The target, a stress-response A/B barrel domain-containing protein from Alphaproteobacteria, had this sequence: MFRHMAILKFKDDADPAAIDAYMAAFPGFANGMPTINKWYIGRNEGAGGESHVKRHGLRGNYDVGLVLEFYTPDDYLKYAESKEHQAFFERYCAPIFAERVVVQFHPGETEFHPD

The starting binder was a 126-residue nanobody: QVQLQESGGGLVQAGGSLRLSCAASERLSFGYVMGWFRQGPGKEREFAAAIDLSGGRTYYADSVKGRFTISRDNDKNTVYLQMNSLKPDDTAVYYCAAKGWGIPSTIADPERYSYWGQGTQVTVSS

Predicted complex (target, then binder):
Amino acid sequence: MFRHMAILKFKDDADPAAIDAYMAAFPGFANGMPTINKWYIGRNEGAGGESHVKRHGLRGNYDVGLVLEFYTPDDYLKYAESKEHQAFFERYCAPIFAERVVVQFHPGETEFHPD
Amino acid sequence: QVQLQESGGGLVQAGGSLRLSCAASERLSFGYVMGWFRQGPGKEREFAAAIDLSGGRTYYADSVKGRFTISRDNDKNTVYLQMNSLKPDDTAVYYCAAKGWGIPSTIADPERYSYWGQGTQVTVSS
């Protein structure tokens, strides 16, 4: 399965109510997209105390983690080009996000060996 | 609601230059594309140029490439189209337009643009 991983940063002046609306609307949007097999979204929590978090950059850099699982890279392209994705972006994403960084990959094979 | 206002159109001799401006009523930075379409007499509206406001990547129709330059001033929410070496065939109403989510396959499609200006006339005399 093809993975699209995004980390997103809020605008400094993003309206908290608009952020809440985005987070609330995302599940319905993603579930309505036939190209998306699975999705994960969450606010950046960062684990550990202030020194550990700062040393390793676990918080304060980006605000939202997003993973979309597509069947193929072509399914991502259909999603990205879709009118539904553009409408969701314009209504919910554009008002609140300042930055986005993305990596896309096929996960490596993982073999589990229980004893 | 985003409103777009063009300016800078007019009458110019062939070989001359004009600079069009398009001001947006609010900041359109992340994810938006702003661009220009044009409609000549008796023709369909066609893509001319666009700029991705996030990374500054520019796009041009083959008919204007090398002669037109699109640029931006994010502090003024304004996009500019510098038009050099103008030809009579460049005569058209030029429309500023904007869309969310810049992706190459949709840049030239006027149906994908959500916001439009009223247009400014450019006339190039022979």

Residues are numbered sequentially along each chain, not by an antibody scheme. All structures and binding outcomes here are predictions from modeled complexes, and none was measured.

The site ran along a helical stretch of the target, from Ala80 to Cys93, then through a loop carrying Ala94 and Phe97 into a strand at Ala98 to Arg100. From the binder's CDR1, Phe30 lay against Phe89 and residues 97 to 100, while Tyr32 rested on Ala94. CDR3 covered the helical stretch, mixing nonpolar contacts with hydrogen bonds to Glu81, Gln86 and Glu90. This design was the first baseline.

The first step, W101F, was predicted to be advantageous. The binder's Trp101 in CDR3 had hydrogen-bonded to the backbone of the target's Ala80 and leaned on His85, Phe89 and Arg100. Phenylalanine gave up that bond and the Arg100 contact, settling against Ala80, His85 and Phe89. A compact, nonpolar ring probably fitted this patch well enough to outweigh the loss. The variant became the baseline.

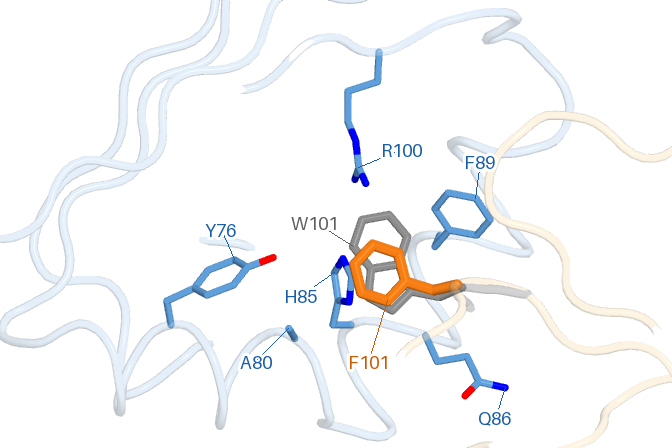
W101F near the target's Ala80, His85, Phe89 and Arg100, with the old side chain gray, the new one orange and target residues blue. Each close-up shows one of several predicted models, with close polar atoms joined by dashes; some don't hold up in repeat predictions, and the text doesn't count them.

R112W was predicted to be severely damaging. The binder's Arg112 in CDR3 had donated hydrogen bonds to the backbone of the target's Glu81 and Ser82, lain against Lys83, and bonded to Gln86 through both backbone and side chain. With tryptophan, the binder could not be placed reliably. A rigid indole presumably could not replace arginine's reach and spread of donors.

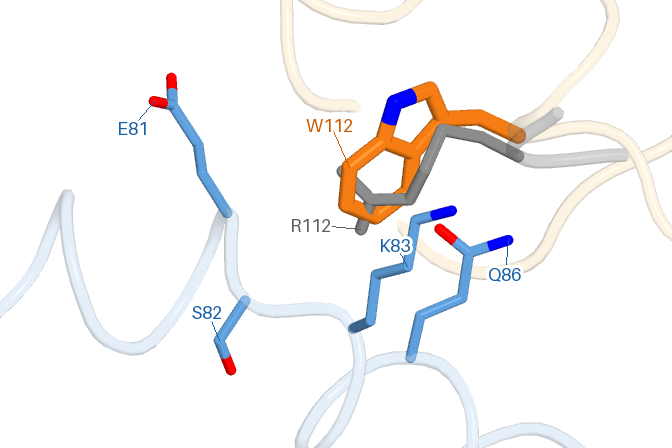
R112W beside the target's Glu81, Ser82, Lys83 and Gln86.

G55D, in CDR2, was predicted to be tolerated, with no appreciable gain. Neither glycine nor aspartate made lasting contact with the target, which probably explains why the added charge mattered little. The baseline stayed as it was.

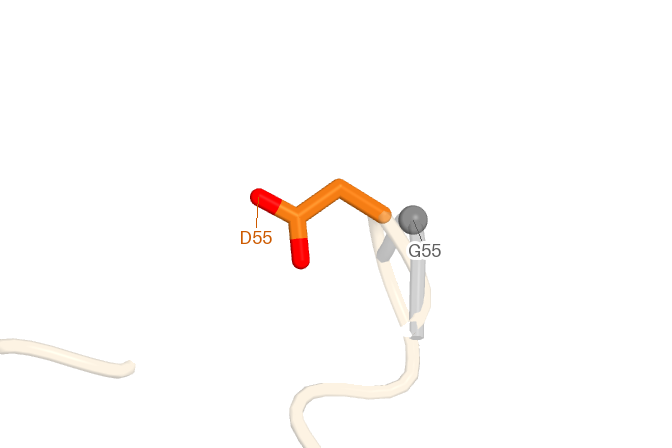
G55D, with no target residue close enough to draw.

For G31I+S114T, the prediction was heavily damaging. The binder's Gly31 in CDR1 had only grazed the target's Phe89, while Ser114 in CDR3 had hydrogen-bonded to Glu90. The variant had no dependable binding mode. Both changes added a branch close to the backbone, which can crowd a loop, but this step could not separate their effects.

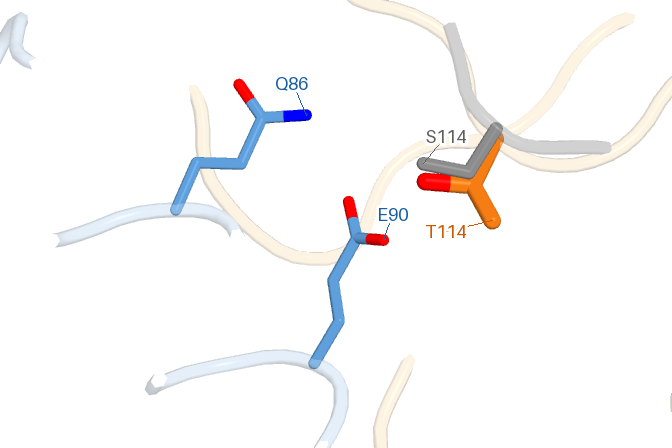
S114T near the target's Gln86 and Glu90, with the variant laid onto the earlier pose.

G100T was predicted to be very damaging. The binder's Gly100 in CDR3 had hydrogen-bonded through its backbone to the target's Glu90, and threonine left the complex without a convincing arrangement. Glycine allows close approach and unusual backbone angles, either of which this bond may have required.

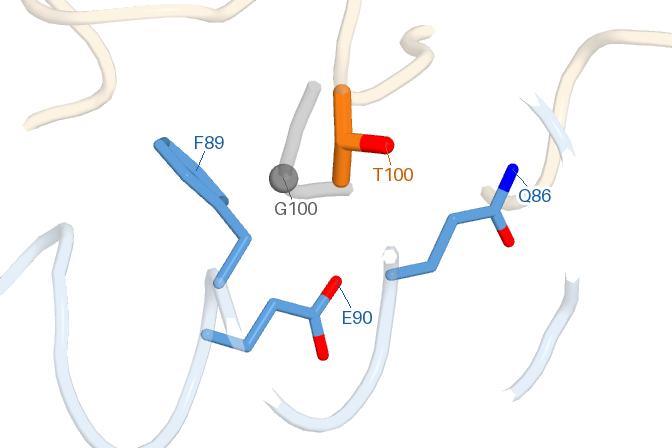
G100T near the target's Gln86, Phe89 and Glu90.

Y32F+I103V was predicted to be tolerated but no better, and was not kept. The binder's Phe32 retained tyrosine's contact with the target's Ala94 and added Phe89, while Val103 in CDR3 covered Ala80 and Glu81 as isoleucine had. Elsewhere, the binder's Phe101 reached the target's Arg100, and Ser105 stopped packing against Glu81. The tyrosine hydroxyl and isoleucine's extra carbon both seemed dispensable, although opposing effects could have cancelled.

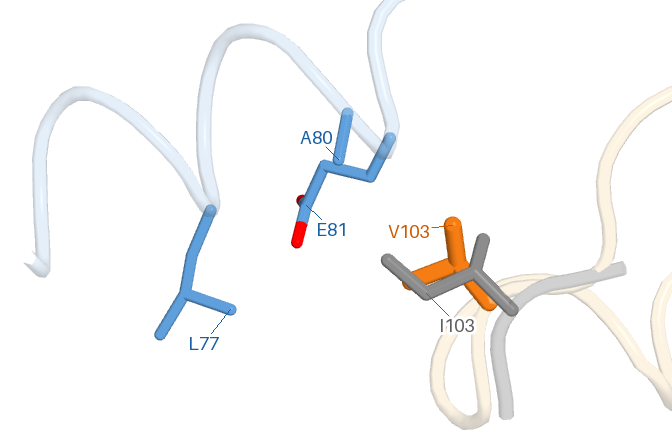
I103V near the target's Leu77, Ala80 and Glu81.

The change I103L was predicted to be damaging. Leucine still met the target's Ala80 and Glu81, and the binder's Ser105 lost its packing on Glu81, but that loss had also accompanied the tolerated valine variant. The contacts therefore explained little. Isoleucine and valine both branch at the beta carbon, a shape that may suit this spot better than leucine's.

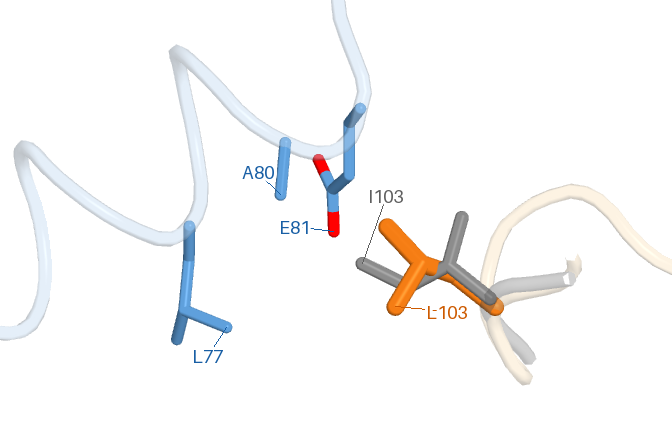
I103L near the target's Leu77, Ala80 and Glu81.

G31E+G100F was predicted to be strongly damaging. The binder's Glu31 lay against the target's Phe89 and formed a salt bridge with Arg100, while the binder's Phe100 traded glycine's bond to Glu90 for contacts with His85, Gln86 and Phe89. The whole binder shifted. Its Ser29, Lys99 and Ile103 found new partners in Phe89, Glu81 and Leu77, respectively, but Tyr32 left Ala94, Lys99 left Gln86 and Phe101 left Phe89. Attractive new contacts apparently could not repay the disruption. Blame was uncertain, though the result agreed with G100T in suggesting that position 100 had little room.

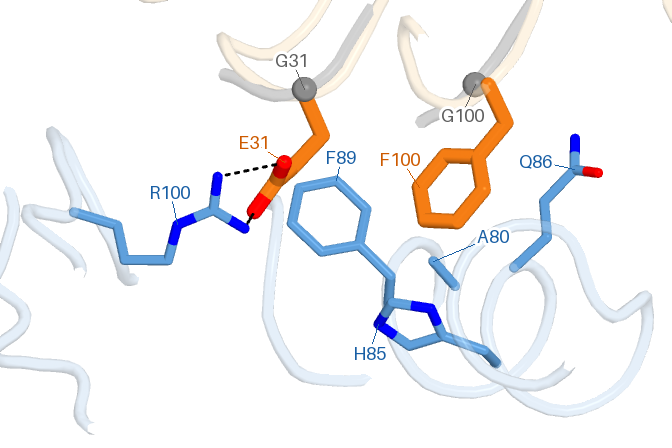
G31E+G100F near the target's His85, Gln86, Phe89 and Arg100, with the old binder laid onto the new pose.

Next came Y32R+T106R, predicted to be deeply damaging. The binder's Tyr32 had rested on the target's Ala94, and Thr106 in CDR3 had just brushed Glu81. Although acidic target residues lay near both positions, no trustworthy complex emerged. Either long, charged side chain might have been too hard to accommodate.

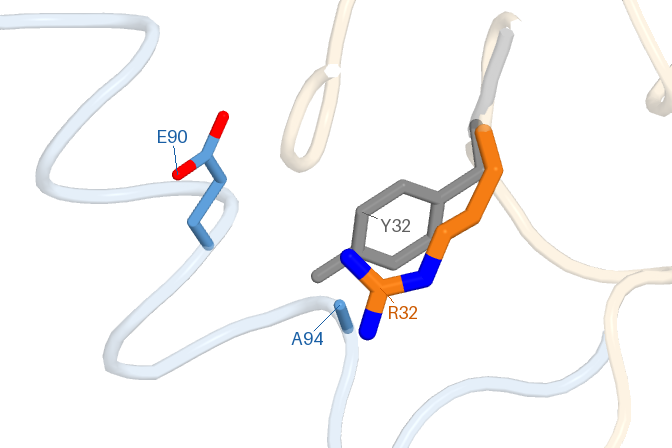
Y32R near the target's Glu90 and Ala94, with the variant laid onto the earlier pose.

F30I+Y32L was predicted to be damaging. The binder's Ile30 lay on the target's Ala98, Glu99 and Arg100 but missed Phe89 and Phe97, which phenylalanine had reached. Leu32 only skimmed Phe89 and Ala94. The binder's Ser29 picked up Ala94, while Ser105 lost its packing on Glu81. The smaller aliphatic side chains probably covered this surface less well than rings, though their separate costs were unknown.

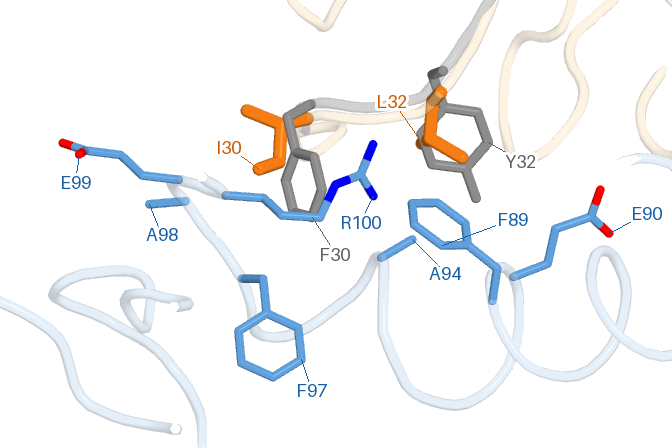
F30I+Y32L against the target's Phe89, Ala94, Phe97, Ala98 and Arg100.

The charge reversal K99E was predicted to be highly damaging. The binder's Lys99 in CDR3 had hydrogen-bonded to the target's Gln86, and with glutamate the binder's position became uncertain. The change removed a donor and put negative charge near the target's Glu90, so repulsion was a plausible cause.

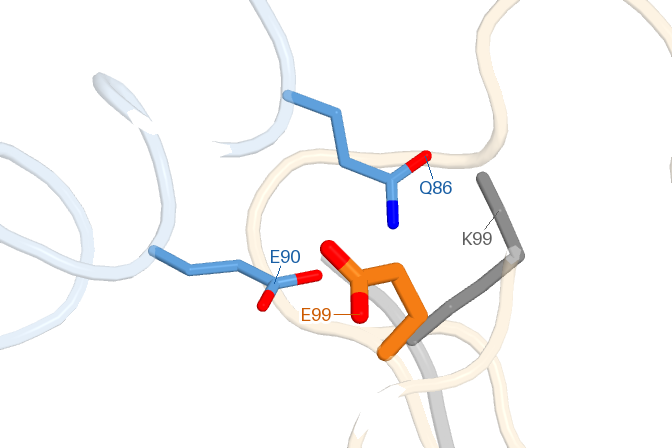
K99E near the target's Gln86 and Glu90, with the variant laid onto the earlier pose.

With S105H, the predicted effect was severely damaging. The binder's Ser105 in CDR3 had nestled against the target's Glu81 and hydrogen-bonded to it. Histidine yielded no credible docked structure. It can also donate a hydrogen bond, but its ring was probably too large for a contact made at serine's short range.

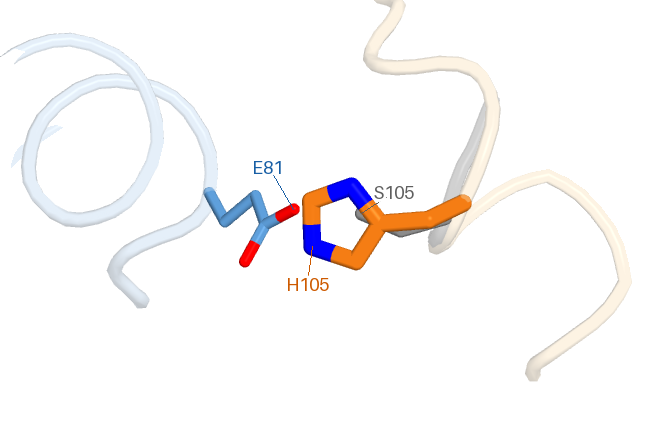
S105H beside the target's Glu81, with the variant laid onto the earlier pose.

Y32W was predicted to be advantageous. The binder's Trp32 kept the contact with the target's Ala94 and extended onto Glu90. A broader ring likely covered more of this surface, consistent with phenylalanine being tolerated and leucine and arginine appearing in damaging pairs. This became the new baseline.

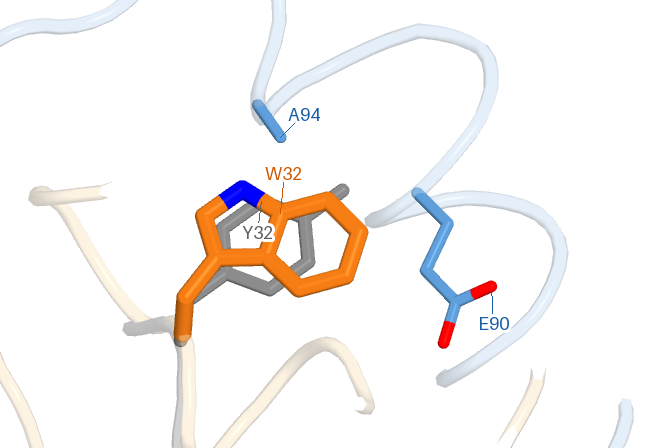
Y32W beside the target's Glu90 and Ala94.

For F30W+G55D, the prediction was advantageous. The binder's Trp30 met the same target residues as phenylalanine had, namely Phe89, Phe97, Ala98, Glu99 and Arg100, perhaps covering them more fully. Asp55 again stayed clear of the target. Since G55D alone had made no difference on an earlier baseline, the tryptophan was the likelier source of the gain. Both changes entered the baseline.

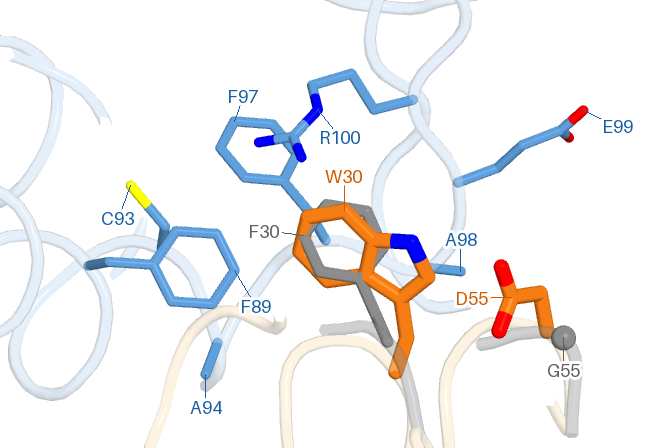
F30W+G55D, with the target's Phe89, Phe97, Ala98, Glu99 and Arg100 drawn.

T106H was predicted to be very damaging. The binder's Thr106 had made only glancing contact with the target's Glu81, and histidine made no persistent contact at all. The binder's Ser105 lost its packing on Glu81, while Trp30 gained a hydrogen bond to the Ala98 backbone. These small differences did not explain so large a penalty. Threonine may have helped shape CDR3, which would also fit the outcome of Y32R+T106R.

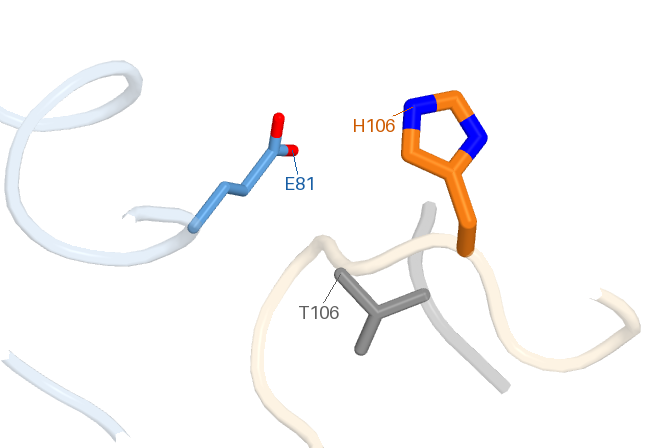
T106H near the target's Glu81.

R112K was predicted to be strongly damaging. The binder's Lys112 kept a bond to the target's Glu81 backbone and its own backbone bond to Gln86, but lost Ser82, Lys83 and the side-chain bond to Gln86. The binder's Ser105 also packed less against Glu81. New contacts from its Phe101 to Arg100, Thr106 to Glu81 and Ser114 to Gln86 did not compensate. Together with R112W, this suggested that the site needed arginine's forked guanidinium group, and that charge alone was insufficient.

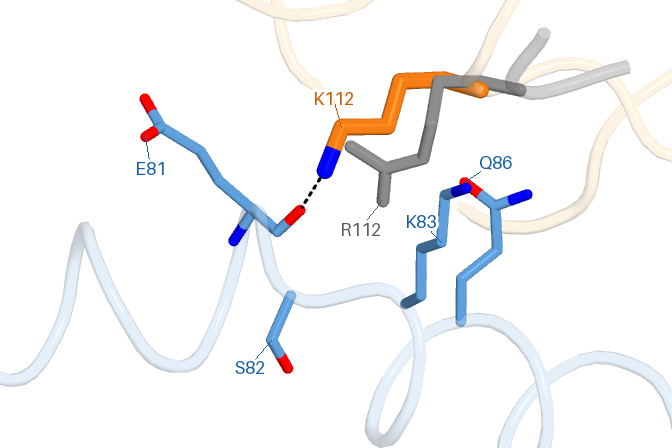
R112K beside the target's Glu81, Ser82, Lys83 and Gln86.

S114T on its own was predicted to be tolerated, without benefit, and was not adopted. The binder's Thr114 preserved the hydrogen bond to the target's Glu90, as expected of another small hydroxyl side chain. This pointed to G31I as the likely problem in the earlier pair, although the baseline had since changed.

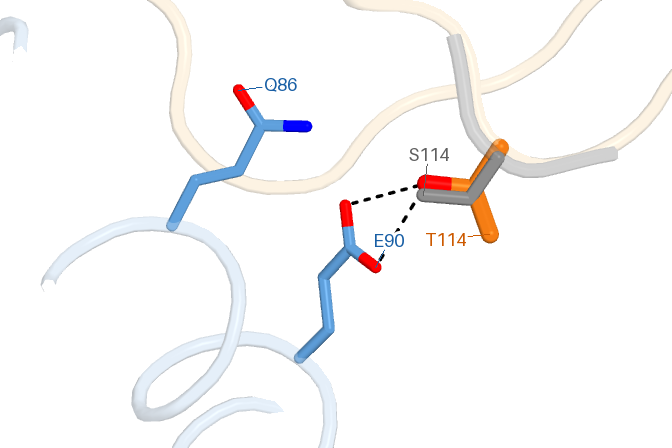
S114T near the target's Gln86 and Glu90.

The best design carried F30W+Y32W+G55D+W101F and was predicted to bind far better than the start, with a confidently modeled interface that also included a hydrogen bond from the binder's Ser29 to the target's Lys11. Its sequence was: QVQLQESGGGLVQAGGSLRLSCAASERLSWGWVMGWFRQGPGKEREFAAAIDLSDGRTYYADSVKGRFTISRDNDKNTVYLQMNSLKPDDTAVYYCAAKGFGIPSTIADPERYSYWGQGTQVTVSS

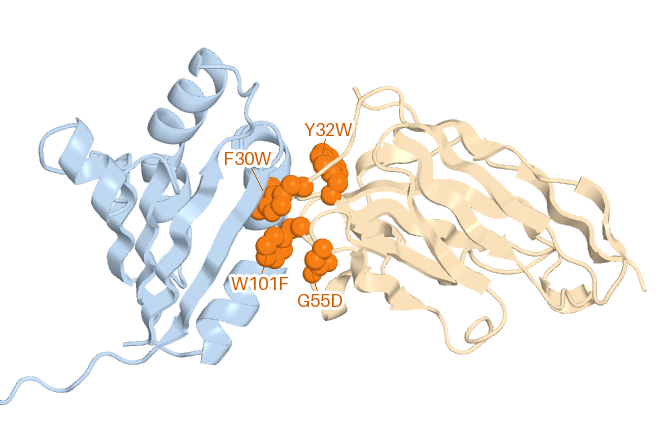
The final complex, with the target pale blue, the binder pale orange and side chains that differ from the start as orange spheres.

Overall, the predictions favored aromatic cover over the target's nonpolar surface. On the binder, that meant tryptophan at 30 across Phe89 and the Phe97 to Arg100 stretch, tryptophan at 32 over Glu90 and Ala94, and the smaller phenylalanine at 101 against Ala80, His85 and Phe89. Position 103 appeared to suit a beta-branched side chain, while 55 accepted glycine or aspartate.

On the target's polar surface, they favored keeping the existing bonds: the binder's Arg112 to the Glu81 and Ser82 backbone, Arg112 and Lys99 to Gln86, Ser105 to Glu81, and both Gly100 and a small hydroxyl side chain at 114 to Glu90. They argued against replacing Arg112 even with lysine, reversing the charge at 99, and adding bulk at 100, 105, 106 or, less certainly, 31.